Side-chain preferences of a nanobody against a DUF1858 protein

The surface covered by this nanobody is a mostly helical patch on a DUF1858 domain-containing protein from Lactobacillaceae. It mixes leucine, valine, methionine and phenylalanine with glycines, a threonine and some charged residues.

Target sequence: MPTIDLDTPVHDLVAQQPAIVDVMVAMGLDGVTDPKLLNTVGRFMTLRKGAKMKHIAIADLVQQLQAAGFEVQND

Starting nanobody sequence: EVQLVESGGGLVQPGGSLTLSCAASGFSISPYDMAWYRQAPGKKRELVAYIWTGGFTNYMKSVKGRFTISRDNAKNSVYLQMNSLRAEDTAVYYCAAIEFGSALSYWGQGTLVTVSS

Modelled complex:
């Protein structure tokens, strides 16, 4: 199972684990689907920041990632 | 009509300073992150500075410590203070309003900054 870190820039996560885009879109981070935004803002955006912006509890995000086949690295 | 209009560009000597302004009309900047991008001839457009709706800021490495982005939601405006300018800062600078969650971006027409002796 791929292991991810909630503090890795989403730009790098998408490059490393392209399947993670489905989780990112489901949580409301549609900017990852726009290469212009992903290649610029995506270098500052993380899953932890996205969860805070979308008022998603970290535990719920971890659960969604695990359901999608990812392991989340302990922070 | 939704518009972002940059101003303040010009010719400046190395080591000099400029302040860029960006005035928004037709919409409020308050719910948007705001950004300055730049594009030098023959290069890709790059993010220079970003200010989140909550006021936090991020900068590209080469400008950190020299450039400061700020926003004034009451004036519907965004600013870029550029100090210690270098030749490599020569570019057209674009103001942008961004909502990452909905993949929305609005862009200005750009203002030219030339850093040369």
């Amino acid at each position: 199972m791929p292991t991810i870190d909630l503090d890795t820039p989403v730009h790098d996560l998408v490059a490393q684990q392209p399947a993670i885009v489905d989780v990112m879109v489901a949580m409301g981070l549609d900017g990852v689907t726009d290469p212009k935004l992903l290649n610029t803002v995506g270098r500052f955006m993380t899953l932890r920041k996205g969860a805070k912006m979308k008022h998603i509890a970290i535990a719920d995000l971890v659960q969604q990632l695990q359901a999608a086949g990812f392991e989340v690295q302990n922070d | 009509e939704v518009q972002l209009v940059e101003s303040g560009g010009g010719l400046v000597q190395p080591g000099g300073s400029l302040t860029l302004s960006c005035a928004a009309s037709g919409f409020s900047i308050s719910p948007y992150d705001m950004a300055w991008y730049r594009q030098a001839p023959g290069k890709k457009r790059e993010l220079v500075a970003y200010i989140w709706t909550g006021g936090f800021t991020n900068y590209m490495k080469s400008v950190k410590g020299r450039f400061t982005i700020s926003r004034d939601n009451a004036k519907n405006s965004v600013y870029l203070q550029m100090n210690s300018l270098r030749a490599e800062d020569t570019a057209v600078y674009y103001c942008a309003a961004i909502e990452f969650g909905s993949a929305l971006s609005y862009w200005g027409q750009g203002t030219l900054v030339t850093v040369s002796s």

Nothing here was measured in a binding experiment; all structures and outcomes are computed predictions. Numbering is sequential along each chain and follows no antibody scheme.

In the starting model, the binder's framework residues Y37 and L47 rested on target T40, with Y37 hydrogen bonding to it. CDR2 gathered around target F44, while CDR3 lay across the stretch from target L29 to M45. Each variant was built on the best design so far, called the working design, and compared with it.

1. Y50R replaced a CDR2 tyrosine that lay against target V41 and F44. Placed in the working design, it shifted predicted binding very unfavorably. The variant had no reliable pose, so its contacts were unknown, but a flexible, charged arginine was probably a poor substitute for a ring on this nonpolar surface.

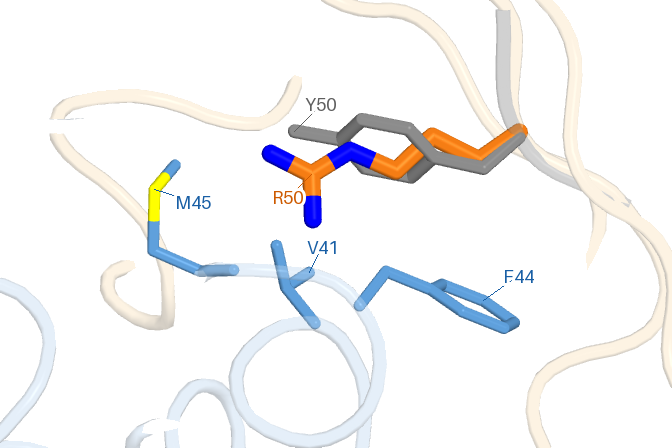
Y50R laid onto the earlier pose near target V41, F44 and M45, with the old side chain gray, the new one orange and target residues blue. These views use one predicted model apiece and draw its polar contacts as dashes; the text counts only contacts that most of the models share.

2. Y59F removed the hydroxyl from a CDR2 tyrosine that only grazed target F44. The variant was predicted to bind about as strongly as the working design and was not kept. Phenylalanine made the same marginal contact, suggesting that the hydroxyl contributed little.

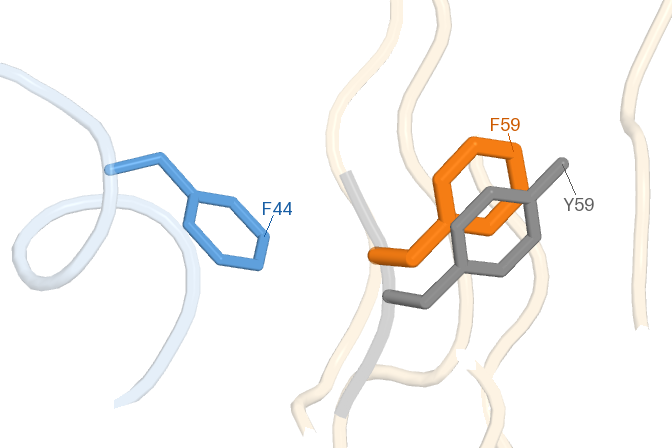
Y59F beside target F44.

3. I98M and G101D were combined in CDR3, where the isoleucine touched target L37 and the glycine shared a backbone hydrogen bond with target D30. Against the working design, the prediction came out worse. No dependable pose emerged. The new aspartate might have repelled target D30, or methionine might have fitted poorly, but the pair did not separate these possibilities.

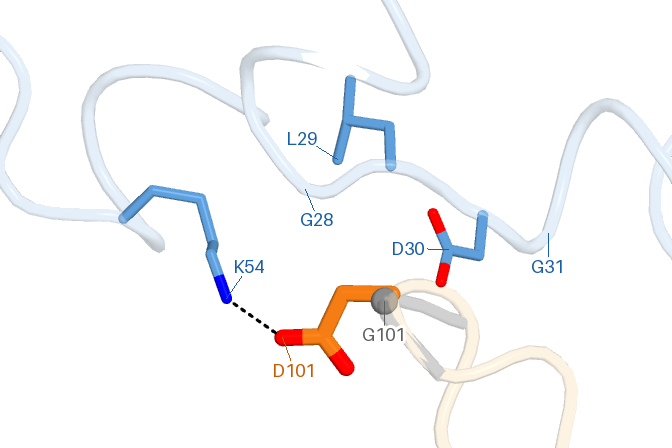
G101D with target G28, L29, D30, G31 and K54.

4. A103Y put a large ring in place of a CDR3 alanine that sat against target D30. The change sharply decreased the binder's predicted affinity. The complex could not be modelled with confidence; plausibly, a space suited to a methyl group could not hold tyrosine.

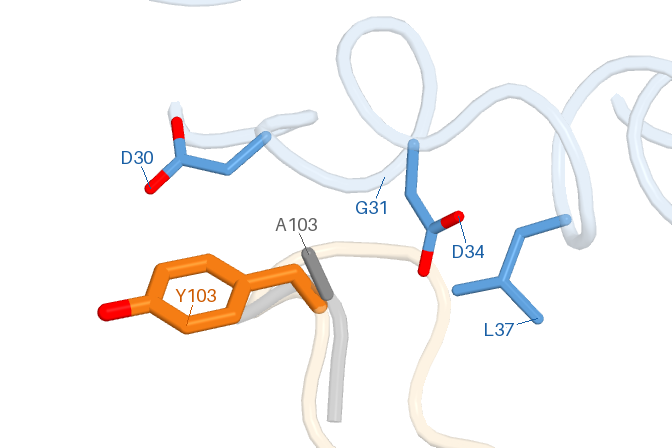
A103Y with target D30, G31, D34 and L37.

5. I98L and F100W came together in CDR3. Binder I98 touched target L37, while binder F100 nestled among target L29, G31, V32, L37, V41, G42 and M45, with a backbone hydrogen bond to G31. The pair shifted predicted binding strongly for the worse and left the pose uncertain. Tryptophan may have been too bulky, though either mutation could have been responsible.

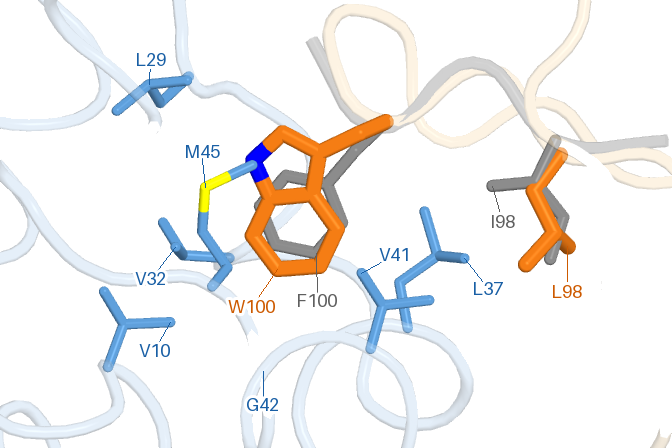
F100W and I98L among target V10, L29, V32, L37, V41 and M45.

6. I98L was then made alone, at the same contact with target L37. This variant was predicted to bind far less strongly than the working design, again without a trustworthy pose. Leucine and isoleucine differ only in where they branch, so shape seemed to matter beyond hydrophobicity. It also meant that the previous loss could not be pinned on F100W.

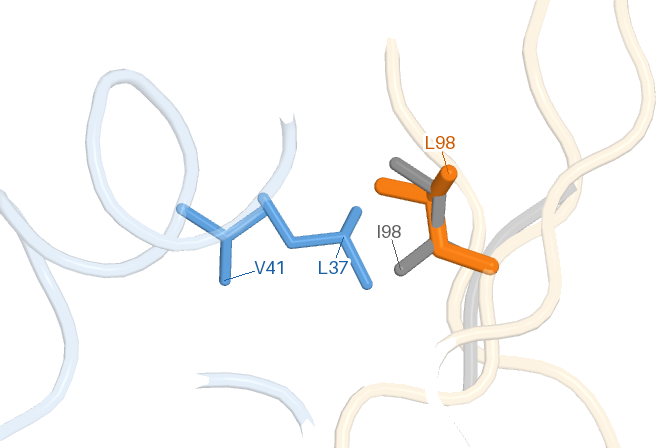
I98L beside target L37 and V41.

7. N58W enlarged a CDR2 asparagine that leaned on target F44. Compared with the working design, the computed result was far worse. There was no convincing pose to inspect, but with binder L47, Y50 and W52 already around target F44, another large ring may have crowded the site.

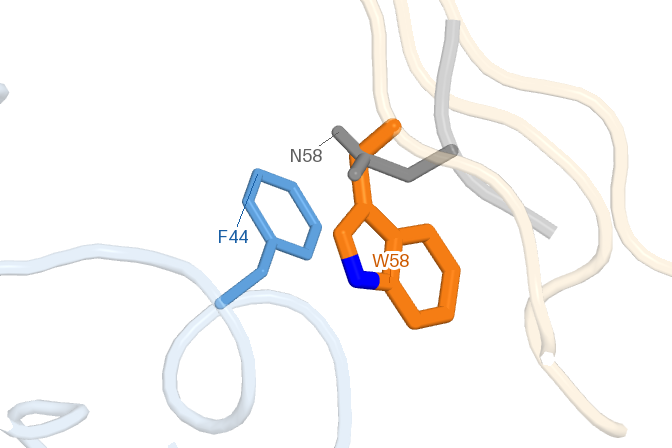
N58W beside target F44.

8. F100Y added a hydroxyl to the CDR3 ring seated among target L29, V32, L37, V41 and M45. This small change greatly reduced predicted affinity, and the binder could not be placed reliably. A likely reason was the cost of burying a polar group among side chains that offered it no hydrogen bond.

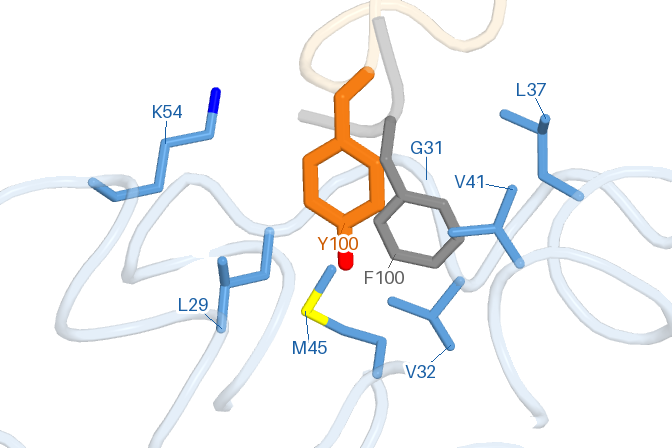
F100Y with target L29, G31, V32, L37, V41, M45 and K54.

9. Y59F was paired with G101N, changing the tyrosine that skimmed target F44 and the glycine bonded to the backbone of target D30. Together they left predicted binding about where it was, and neither was kept. Binder N101 retained that bond, touched target L29 and K54, and hydrogen bonded to the backbone of target G50. Binder F100 meanwhile traded target L29 for V10. The position evidently had room for a side chain, although the added contacts brought no clear benefit.

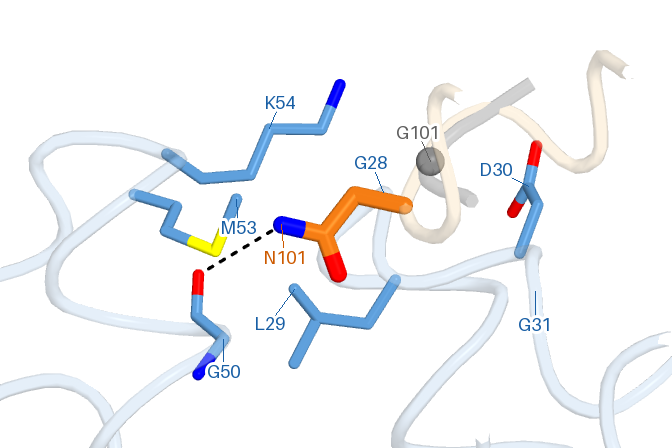
G101N with target L29, D30, G50, M53 and K54.

10. G54D introduced an acid at a CDR2 glycine that had no persistent contact with the target. The variant was predicted to bind more strongly and became the working design. Binder D54 only brushed target K52, so attraction to the target's nearby lysines seemed a likelier explanation than close packing.

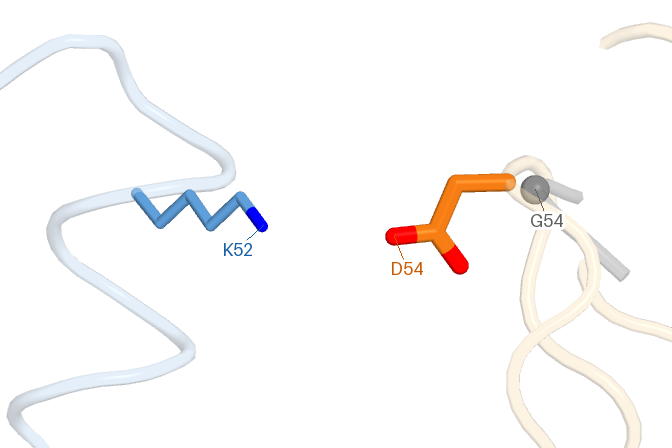
G54D near target K52.

11. W52V shrank a CDR2 tryptophan that now spanned target F44, M45, K49 and M53. Relative to the working design, predicted binding was far worse. Valine made no lasting target contact, and binder L47 lost its contact with target V41. The short side chain probably could not reach the surface that the ring had covered.

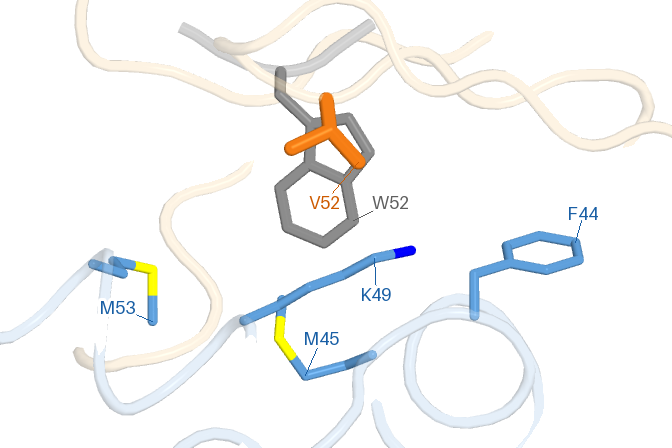
W52V with target F44, M45, K49 and M53.

12. Y50W offered a larger aromatic ring where the CDR2 tyrosine met target V41 and F44. The mutation lowered modelled affinity by a wide margin. Tryptophan still touched target V41 but lost F44, and binder I98 lost a contact it had with target V41 in the working design. Taken with Y50R, this suggested a preference for tyrosine's particular size and shape.

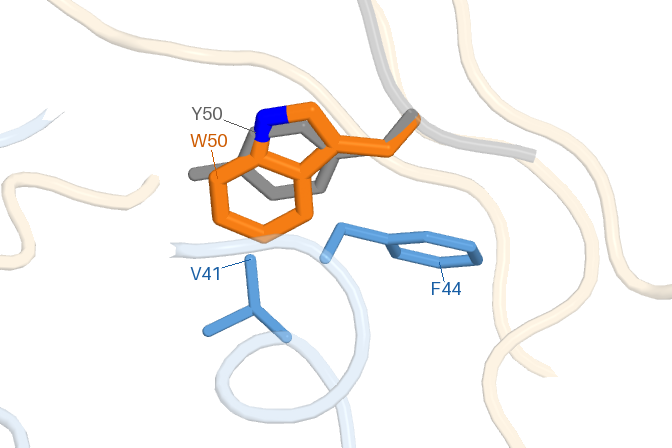
Y50W beside target V41 and F44.

13. N58Y put a different aromatic in place of the CDR2 asparagine against target F44. In the working design, it caused a large unfavorable shift in predicted binding. Tyrosine still reached target F44, but binder L47 and I98 both came away from target V41. Extra bulk may have disturbed the surrounding fit, which would also account for N58W.

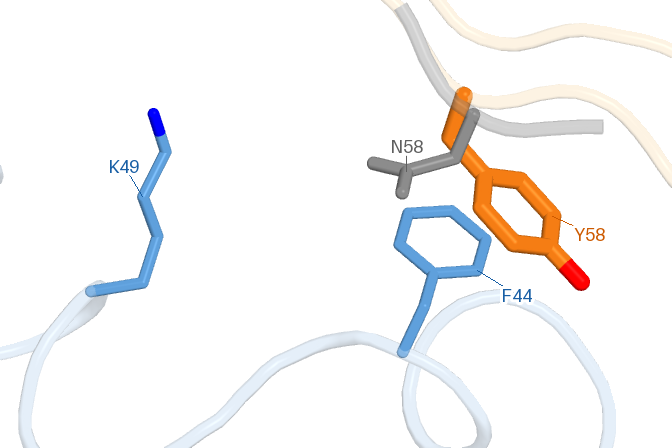
N58Y with target F44 and K49.

14. W52Y and S105A changed the CDR2 tryptophan lying over target F44, M45, K49 and M53, and a CDR3 serine with no regular target contact. The variant was predicted to bind much less strongly than the working design. Binder Y52 kept only target M45 and K49, binder A105 stayed clear of the target, and binder I98 lost target V41. Reduced coverage was a possible cause in this background, but an effect of S105A could not be excluded.

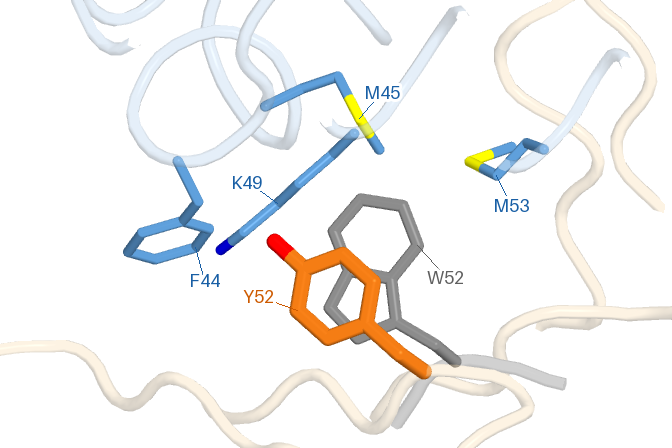
W52Y with target F44, M45, K49 and M53.

15. F56D and G101A replaced a CDR2 phenylalanine that scarcely reached target K49 and the CDR3 glycine bonded to the backbone of target D30. The prediction was better than for the working design, and both mutations were carried forward. Binder D56 formed a salt bridge with target K49, while binder A101 preserved the backbone bond. The charge pairing was an appealing explanation, but alanine might also have steadied the loop, and neither mutation was tested alone.

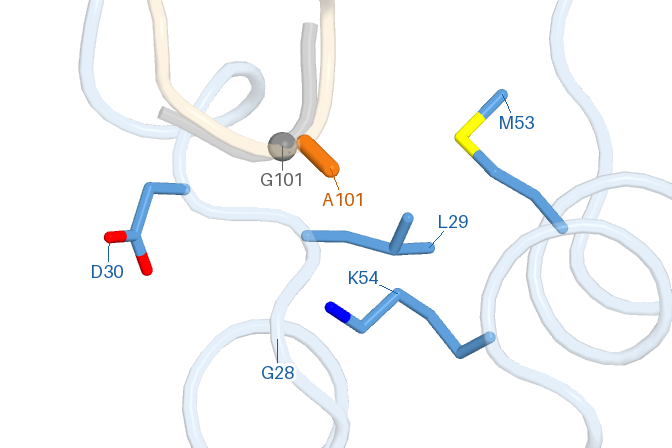
G101A with target G28, L29, D30, M53 and K54.

16. S102R replaced a CDR3 serine in glancing contact with target D30. The change increased predicted affinity and joined the working design. Arginine also only grazed target D30, and binder I98 lost its contact with target V41, so the contacts did not explain the gain. Longer-range attraction to the aspartate was one possibility.

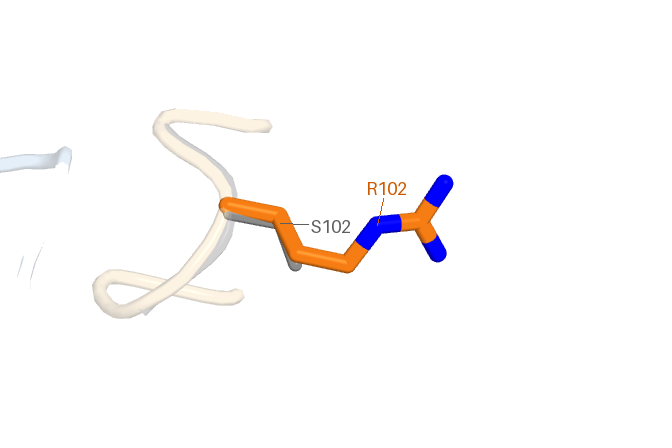
S102R, with no target residue close enough to be drawn.

17. W52Y was made alone, with the tryptophan now resting on target F44, M45 and K49. It left predicted binding roughly unchanged and was not adopted. Tyrosine retained only target K49, so the contacts did not account for this tolerance. The contrast with variant 14 could have reflected the absence of S105A or support from the mutations adopted since.

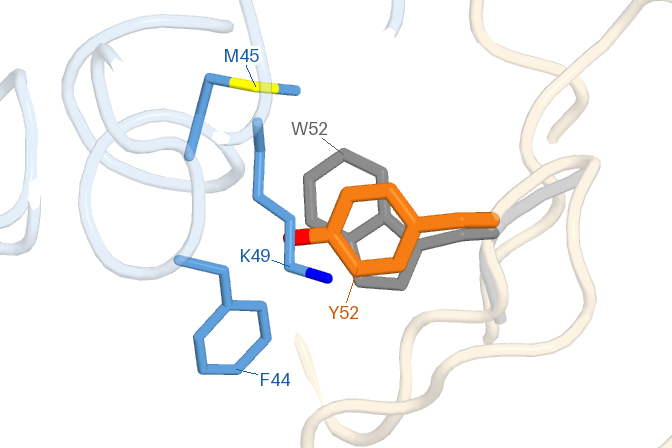
W52Y with target F44, M45 and K49.

18. F100L removed the CDR3 ring that sat among target G31, V32, L37, V41 and M45. The variant was predicted to bind less strongly than the working design. Leucine kept the backbone bond to target G31 but packed only against V41, and binder A101 and A103 lost their contacts with target D30. Binder D54 gained a salt bridge to target K49 and contact with M53, and binder D56 gained a salt bridge to target K52. These apparently could not make up for the looser fit of CDR3.

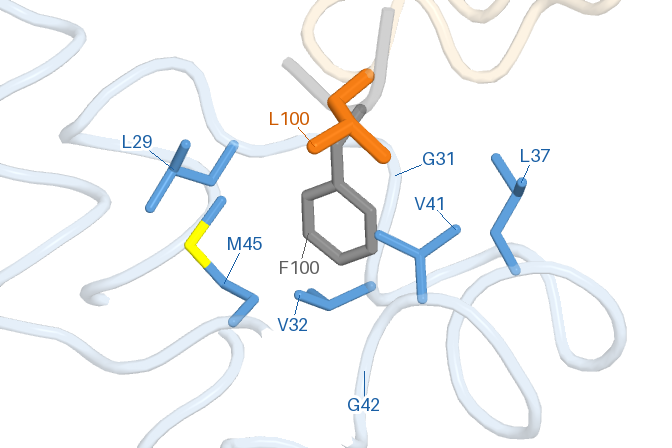
F100L among target L29, G31, V32, L37, V41, G42 and M45.

The best design overall was variant 16, carrying G54D, F56D, G101A and S102R. Its predicted binding was far better than that of the starting nanobody, and its interface was modelled with confidence.

Final nanobody sequence: EVQLVESGGGLVQPGGSLTLSCAASGFSISPYDMAWYRQAPGKKRELVAYIWTDGDTNYMKSVKGRFTISRDNAKNSVYLQMNSLRAEDTAVYYCAAIEFARALSYWGQGTLVTVSS

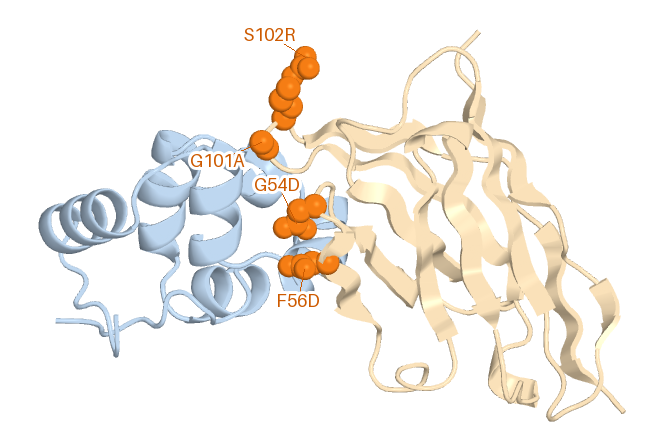
The whole final complex, with the target pale blue, the binder pale orange and the side chains that differ from the start shown as orange spheres.

For this target, the predictions favored a closely fitted hydrophobic center. That meant phenylalanine at binder position 100 among target V32, L37, V41 and M45, isoleucine at binder 98 against target L37, and tyrosine at binder 50 over target V41 and F44. Binder position 52 did best with an aromatic ring, with tryptophan the safer choice and tyrosine tolerated in the final background. Binder Y37 and L47 covered target T40 but were never varied, and CDR3 made backbone hydrogen bonds to target D30 and G31.

Around that center, the predictions favored complementary charge. In the final model, binder D54 formed a salt bridge with target K52 and binder D56 with target K49, although D56 shared its gain with G101A. Binder A101 touched target M53, and arginine was preferred to serine at binder 102 despite having no firm partner.

The changes to avoid, going by these predictions, were large rings at binder 58 or 103, arginine or tryptophan at 50, valine at 52, leucine at 98, and tyrosine or leucine at 100. Even conservative swaps in the center were usually costly, while the predicted gains came from its edges.